Target: bacterial hemolysin

Target sequence: MIRRLKVPLAVGLMALCMFAHEALAQTQPAPQLANPASVRCIEKGGTLRIERRPDGGQYGVCVFVDNYQCEEWALFRGECPAGGLRVTGYITPAARYCAITGGRYTVVAKSGTADEQGSCALPGGKACDADAYYSGTCRR

Starting binder sequence: QSPEARRIRREMVEIYEKHKDGDFDDLLARLRKLLRENGSATQLFPPNITKEDLEATIAWIESQ

A model of the two together, with the target as the first chain:
Amino acid sequence: MIRRLKVPLAVGLMALCMFAHEALAQTQPAPQLANPASVRCIEKGGTLRIERRPDGGQYGVCVFVDNYQCEEWALFRGECPAGGLRVTGYITPAARYCAITGGRYTVVAKSGTADEQGSCALPGGKACDADAYYSGTCRR
Amino acid sequence: QSPEARRIRREMVEIYEKHKDGDFDDLLARLRKLLRENGSATQLFPPNITKEDLEATIAWIESQ
């Protein structure tokens, strides 16, 4: 959609609908900062959700219809498909994290249980234990 | 965007320009430190950020 630069054509009646910053669920008093991956998520029809790894690292997840998801930078780089991927088959947080960040997840042990273990083959060819990747001790 | 957000963005660009040719992990640590010191908890520099992602972020900031 072409952005209207700033048409001074507001026919004085509207201003008050949406002054809110409902997208500010983070509740930080600090300035709100955006990045190009988050902007792209919104432009592609997603809703941004902030998540945190066990090591405390924050990351954005672009959520689409039917709970299809991409991590925002994987979406931006094209390593996660436009419109997101279905996450219902990734039954642990580590499996889902591998998939939405553009990795290929392979089950290694205890398939289908809460203790399922797996491998994450990352873009660029490195493979991590999926829990190590999710916890931040193995990275691309 | 608020005046404080503009200041933090300028400081990010300054840190980037000063340290971009050095160690990438050190650059990220400095940028994350700036955000922590200013109470920002956004995902601006997430764990999986690549050098190309950072460059895209800085270029985007400078185009605003």

All structures and effects on binding described here are a model's predictions, plausible but not measured.

## Candidate 1: D53W

D53W comes out behind the starting design, the first incumbent, in the prediction. Asp53, in the binder's third helix, lies against target Trp73 and forms a salt bridge with target Arg77. With tryptophan there, the model cannot place the binder reliably. Losing the negative charge and adding a bulky ring are both plausible causes.

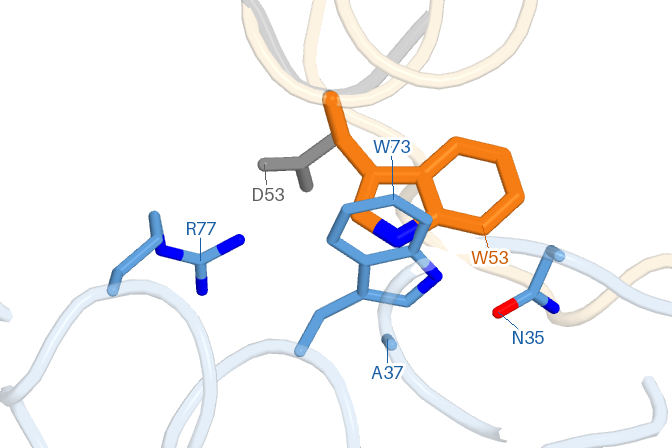
D53W overlaid on the incumbent's pose near target Trp73 and Arg77, with the old side chain gray, the new one orange and target residues blue. The close-ups each come from a single predicted structure, whose polar contacts are dashed; the text goes by what most predictions agree on, which may be fewer bonds.

## Candidate 2: Q43N+T50W

The prediction puts Q43N+T50W behind the incumbent. In the binder's loop, Gln43 hydrogen-bonds to target Ser38 and rests against target Ile50 and Gln58, while Thr50 only grazes target Arg77 and Arg140. The candidate has no dependable pose, and the effects of the shorter amide and the larger ring cannot be separated.

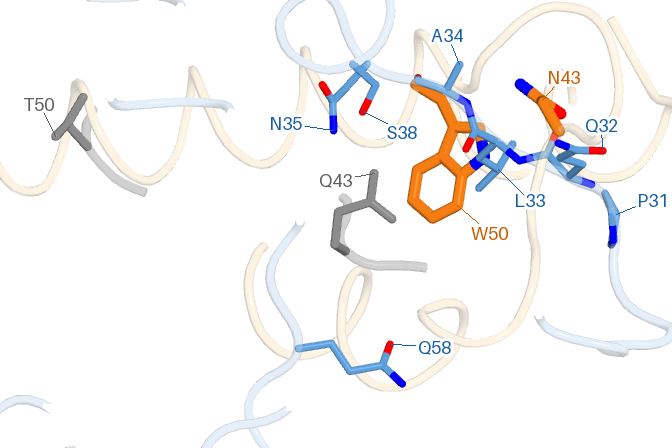
Q43N+T50W overlaid on the incumbent's pose, with target Asn35, Ser38 and Gln58.

## Candidate 3: Q43P

Q43P finishes about level with the incumbent and is not kept. Proline retains the contact with target Ile50 but gives up glutamine's hydrogen bond to target Ser38 and its packing on Gln58. Either those interactions contribute little, or a stiffer loop offsets their loss.

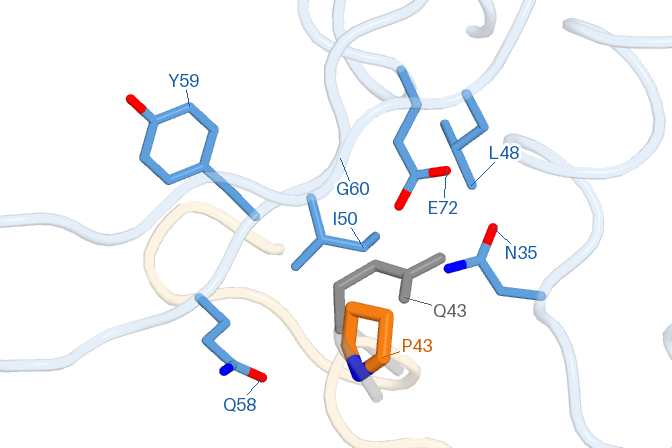
Q43P beside target Ile50, Gln58 and Tyr59.

## Candidate 4: A41P+Q43A

A41P+Q43A comes out far ahead in the prediction and becomes the incumbent. Binder Ala41 only brushes target Gln58, whereas Pro41 sits against target Ile50. Ala43 lacks the hydrogen bond to target Ser38, but keeps the contacts with Ile50 and Gln58 and adds Tyr59. The backbones of binder Thr42 and Ala43 now hydrogen-bond to target Gln58, although binder Thr57 leaves target Pro36.

A small side chain and a rigid proline may let the loop settle closer to the target's strands. Neither mutation is tested alone, so the credit belongs to the pair.

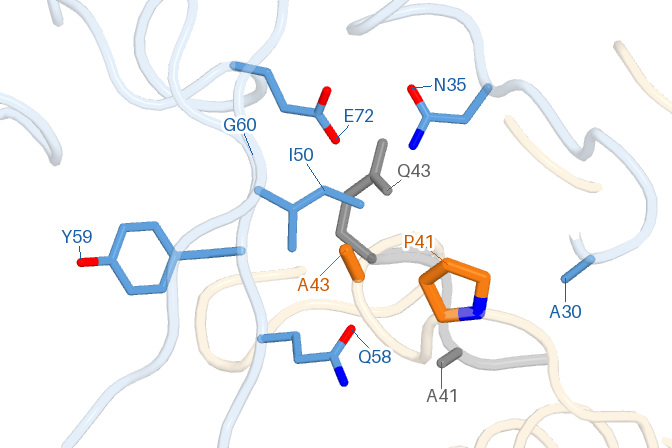
A41P+Q43A with target Ile50, Gln58 and Tyr59.

## Candidate 5: D25E+D53P

With D25E+D53P, the design falls far behind. In the incumbent, Asp25 of the second helix forms a salt bridge with target Arg139, as Asp53 does with target Arg77. The candidate's placement is uncertain. Glutamate preserves the charge, while proline removes it and tends to disrupt helices, making D53P the likelier, though unproven, cause.

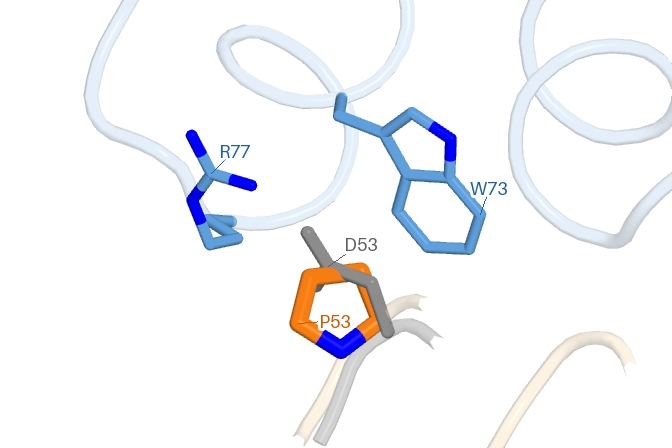
D53P overlaid on the incumbent's pose beside target Trp73 and Arg77.

## Candidate 6: W60F

W60F leaves the prediction essentially unchanged, and the incumbent stays. Trp60, in the binder's third helix, contacts target Pro36 and Val39. Phenylalanine covers these and also target Ala34 and Asn35. The smaller aromatic ring appears sufficient for this patch, though its wider contact brings no clear advantage.

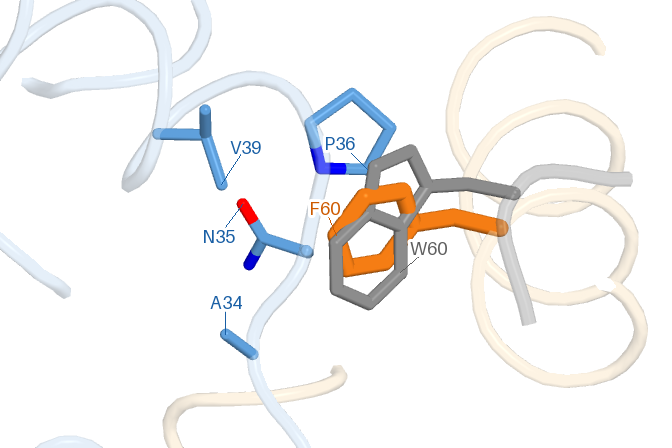
W60F with target Ala34, Asn35, Pro36 and Val39.

## Candidate 7: S40I+T42Y

S40I+T42Y trails the incumbent by a wide margin. In the binder's loop, Ser40 skims target Ala30, Pro31 and Leu33, while Ile40 settles against Pro31. Tyr42 retains threonine's backbone hydrogen bond to target Gln58. These contacts do not explain the setback.

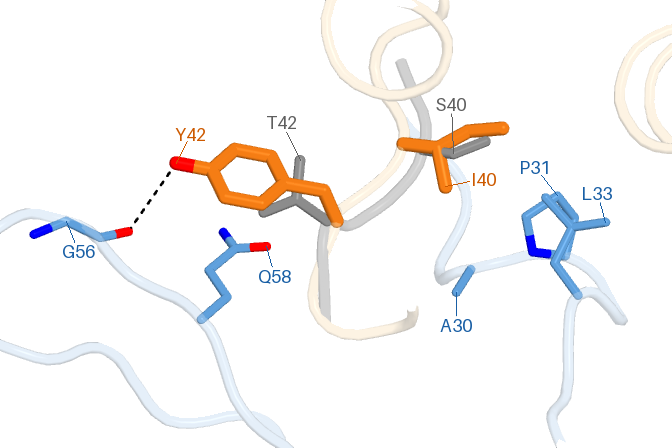
S40I+T42Y near target Pro31, Leu33 and Gln58.

## Candidate 8: R9K

R9K roughly ties with the incumbent and is not carried forward. Arg9, in the binder's first helix, makes only glancing contact with target Gln32 and Leu33. Lysine keeps the positive charge and lies against Leu33, but binder Ala43 loses its backbone hydrogen bond to target Gln58. The gain and loss may cancel.

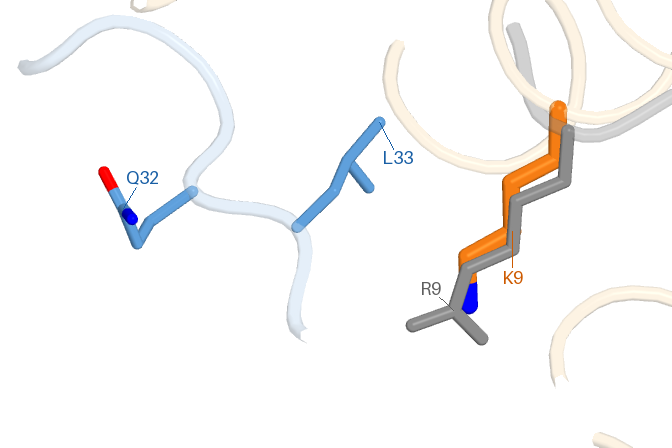
R9K beside target Gln32 and Leu33.

## Candidate 9: P46I+N48H

The prediction places P46I+N48H far behind. In the incumbent's loop, Pro46 rests on target Tyr59 and Trp73, and Asn48 hydrogen-bonds to target Tyr97 and Tyr133. No reliable pose emerges for the candidate. Proline fits well against aromatic rings and an amide pairs well with tyrosine hydroxyls, so either replacement could be responsible.

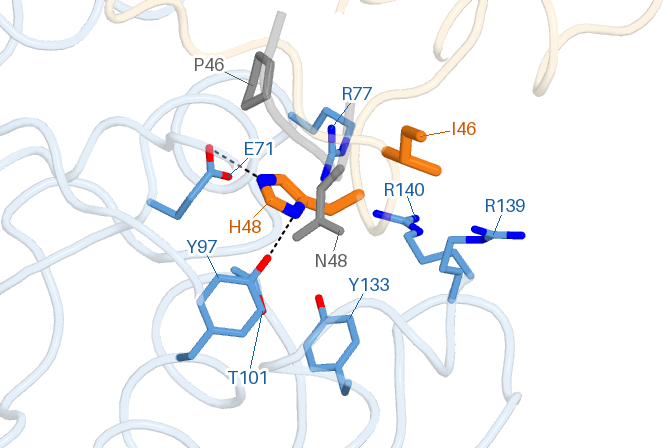
P46I+N48H with target Arg77, Tyr97 and Tyr133.

## Candidate 10: L35Y+G39R

L35Y+G39R comes out far behind the incumbent. Both binder positions are peripheral: Leu35 in the second helix just reaches target Leu33, and Gly39 in the loop grazes target Ala30. The model is unsure where the candidate sits. The mutations might disturb the binder's own fold, since glycine allows turns that other residues resist.

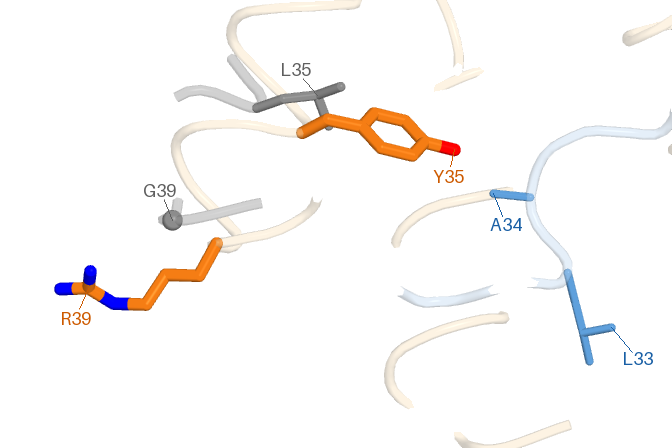
L35Y+G39R near target Leu33 and Ala34.

## Candidate 11: P41E+N48S

P41E+N48S lands far behind in the prediction. Binder Pro41 packs against target Ile50, whereas the charged Glu41 hardly meets it. Ser48, shorter than asparagine, loses the hydrogen bonds to target Tyr97 and Tyr133 and only brushes Glu71 and Arg77. The loop gives up nonpolar and polar contacts together, and either loss may matter.

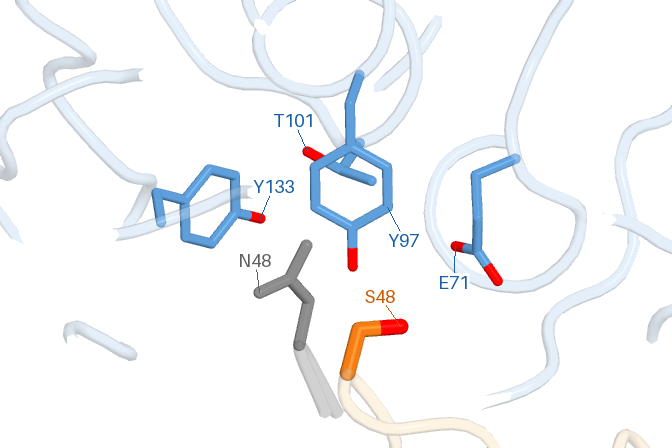
N48S with target Glu71, Tyr97 and Tyr133.

## Candidate 12: M12I+W60F

M12I+W60F comes out ahead, and both mutations enter the incumbent. Met12, in the binder's first helix, lies against target Leu33, which Ile12 scarcely touches. Phe60 again adds target Ala34 and Asn35 to the contacts with Pro36 and Val39. Because W60F alone is neutral on the same background, the gain seems to require M12I, alone or in combination. The reduced contact at position 12 does not explain it.

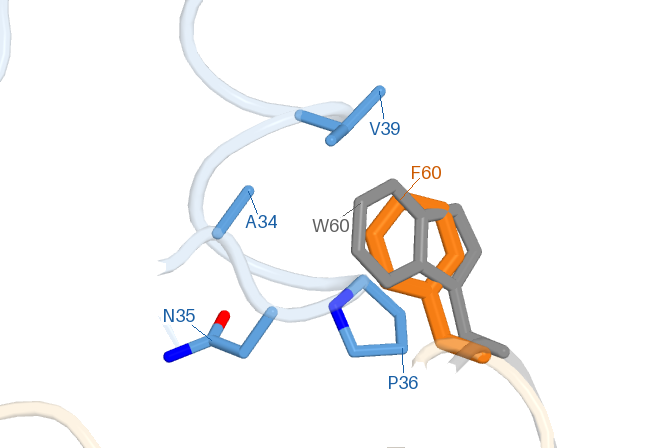
W60F beside target Ala34, Asn35, Pro36 and Val39.

## Candidate 13: D53T

D53T drops the design far behind the incumbent. Threonine still touches target Trp73 but loses the packing and salt bridge with Arg77. Elsewhere, binder Asn48 loses its hydrogen bond to target Tyr133, Thr57 its contact with target Asn35, and Phe60 its contact with target Val39. Since a small neutral residue falls behind as well as a large one, the aspartate's charge probably helps seat the wider interface.

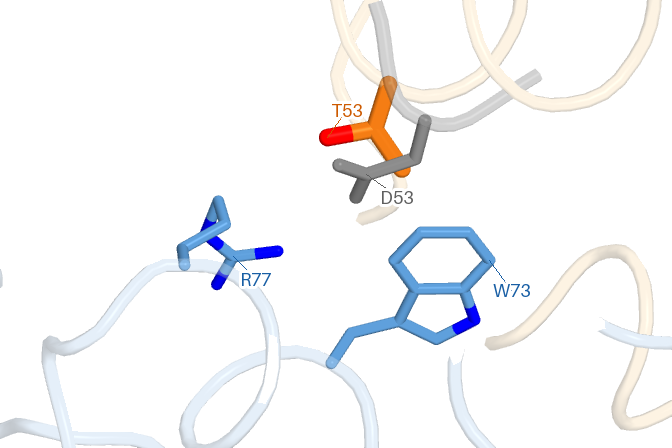
D53T with target Trp73 and Arg77.

## Candidate 14: T42Y

On its own, T42Y finishes far behind in the prediction. Binder Thr42 hydrogen-bonds to target Gln58 through its backbone, and with tyrosine the model finds no trustworthy pose. This mutation may therefore also account for candidate 7. The backbone bond survives there, so the cause is unclear, though a large ring may suit this loop poorly.

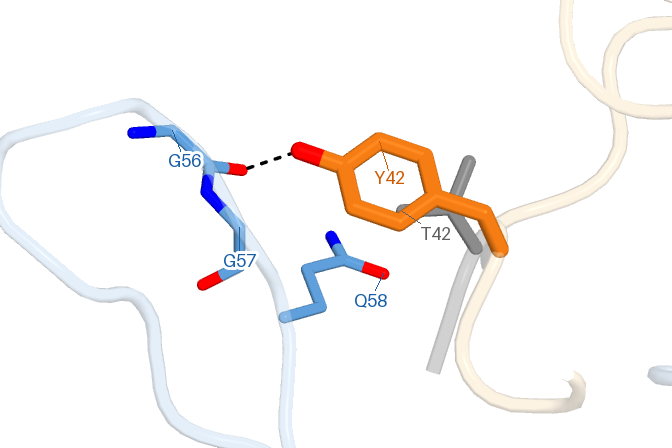
T42Y near target Gly56, Gly57 and Gln58.

## Candidate 15: P47H+D53L

The prediction leaves P47H+D53L far behind. Binder Pro47 lies on target Arg53 and Gly57; histidine leaves Gly57, hydrogen-bonds to Arg53 and reaches Arg139. Binder Leu53 contacts target Trp73, Phe76 and Arg77 but cannot form the salt bridge.

Although binder Thr57 gains contact with target Pro36, Pro41 and Ala43 come away from target Ile50, and Thr42 loses its bond to target Gln58. The new contacts apparently do not compensate for the lost charge pair and loop contacts.

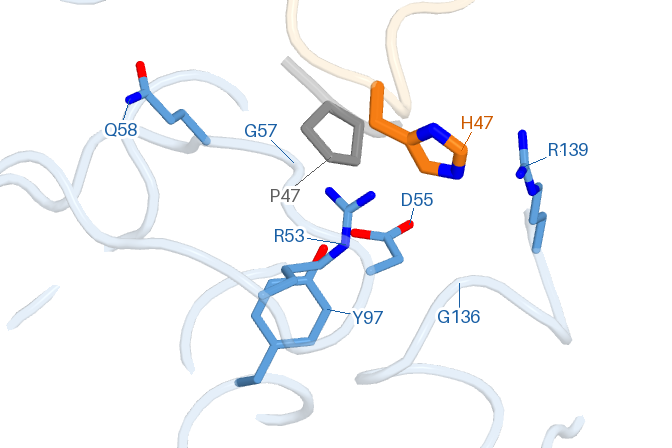
P47H with target Arg53, Gly57 and Arg139.

## Candidate 16: L44K+A56P

L44K+A56P comes out behind the incumbent. Leu44, in the binder's loop, rests on target Leu33 and Asn35, while lysine contacts Ala34 and makes a backbone hydrogen bond to Asn35. Binder position 56 stays marginal to the interface, but proline may strain the third helix.

The pose shifts: binder Asn48 gains hydrogen bonds to target Glu71 and Arg77, while binder Glu4, Pro41 and Ala43 lose target Pro31, Ile50 and Tyr59, respectively. Either mutation could drive this movement.

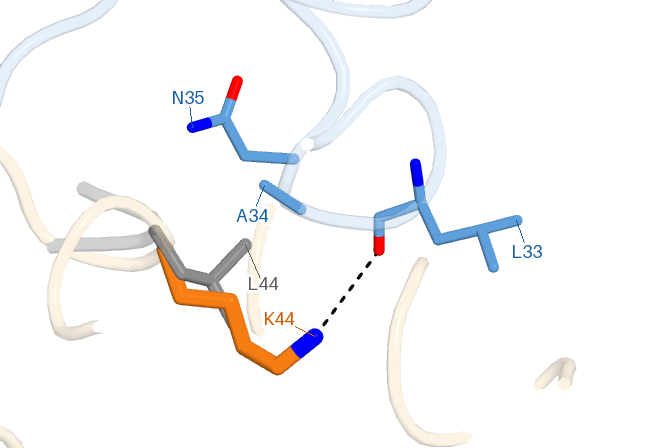
L44K beside target Leu33, Ala34 and Asn35.

## Candidate 17: N38L+L44F

With N38L+L44F, the design ends up far behind. Position 38, in the binder's second helix, has no consistent target contact before or after. Phe44 keeps target Leu33 and Asn35, adding Ala34 and a backbone hydrogen bond to Asn35. However, the binder moves, separating its Glu4 from target Pro31 and its Pro41 from target Ile50, and breaking Asp25's salt bridge with target Arg139. The ring may fit at the expense of distant contacts, although N38L could also contribute.

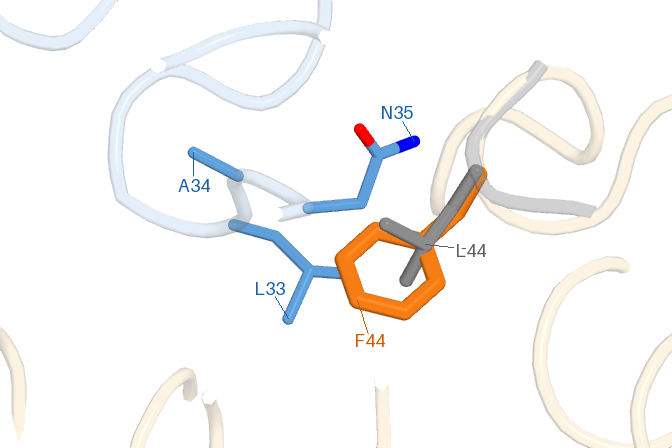
L44F with target Leu33, Ala34 and Asn35.

## Candidate 18: R9E

R9E moves ahead in the prediction and is kept. Binder Arg9 only skims target Leu33, whereas glutamate packs against it; binder Thr57 loses contact with target Asn35. Lysine also reaches Leu33 in candidate 8 without a net gain, so the charge reversal may matter, but no charged partner appears among this residue's contacts.

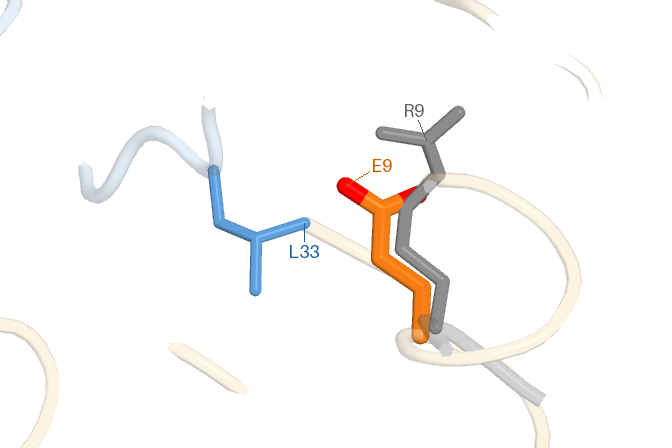
R9E beside target Leu33.

## Final design

The best design is candidate 18, which carries R9E+M12I+A41P+Q43A+W60F. It comes out far ahead of the start in the prediction, and its interface is modelled with confidence.

Final binder sequence: QSPEARRIEREIVEIYEKHKDGDFDDLLARLRKLLRENGSPTALFPPNITKEDLEATIAFIESQ

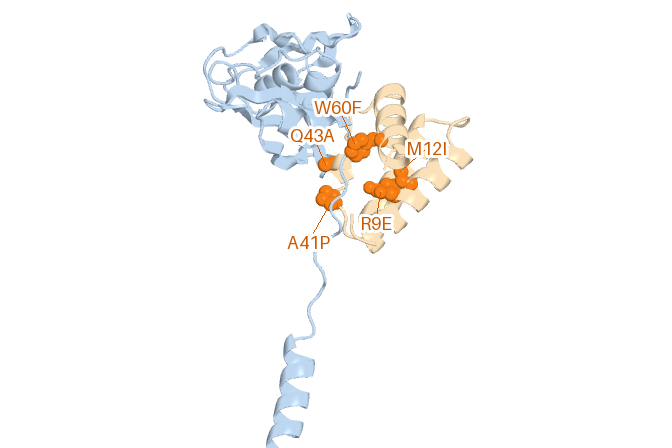
The final complex, with the target pale blue, the binder pale orange and side chains that differ from the start as orange spheres.

## What this target wants from a binder

The predictions favor an interface centered on binder loop residues 41 to 48. Compact residues suit the target's strands: Pro41 and Ala43 together cover target Ile50, Gln58 and Tyr59, while Thr42 offers its backbone to Gln58. Leu44 supplies an aliphatic contact with target Leu33 and Asn35. Pro46 meets target Tyr59 and Trp73, Pro47 meets target Arg53 and Gly57, and Asn48 hydrogen-bonds to target Tyr97 and Tyr133. Most of these preferences rest on paired mutations.

Outside the loop, the clearest preference is for aspartate at binder position 53, opposite target Arg77; every candidate that replaces it falls behind. Binder Asp25 similarly pairs with target Arg139. An aromatic residue at binder position 60 covers target Pro36 and Val39, and phenylalanine is enough. In the first helix, Glu4 meets target Pro31, and Ile8 and Glu9 meet target Leu33. Glutamate is favored over arginine at position 9, as is Ile12 alongside Phe60.

The predictions argue against neutral residues at binder position 53 and tyrosine at 42. Less directly, they disfavor proline within the third helix and replacing Leu44, Asn48 or the loop prolines. Extra local contacts are no guarantee of better predicted binding, particularly when the loop loses packing against target Ile50.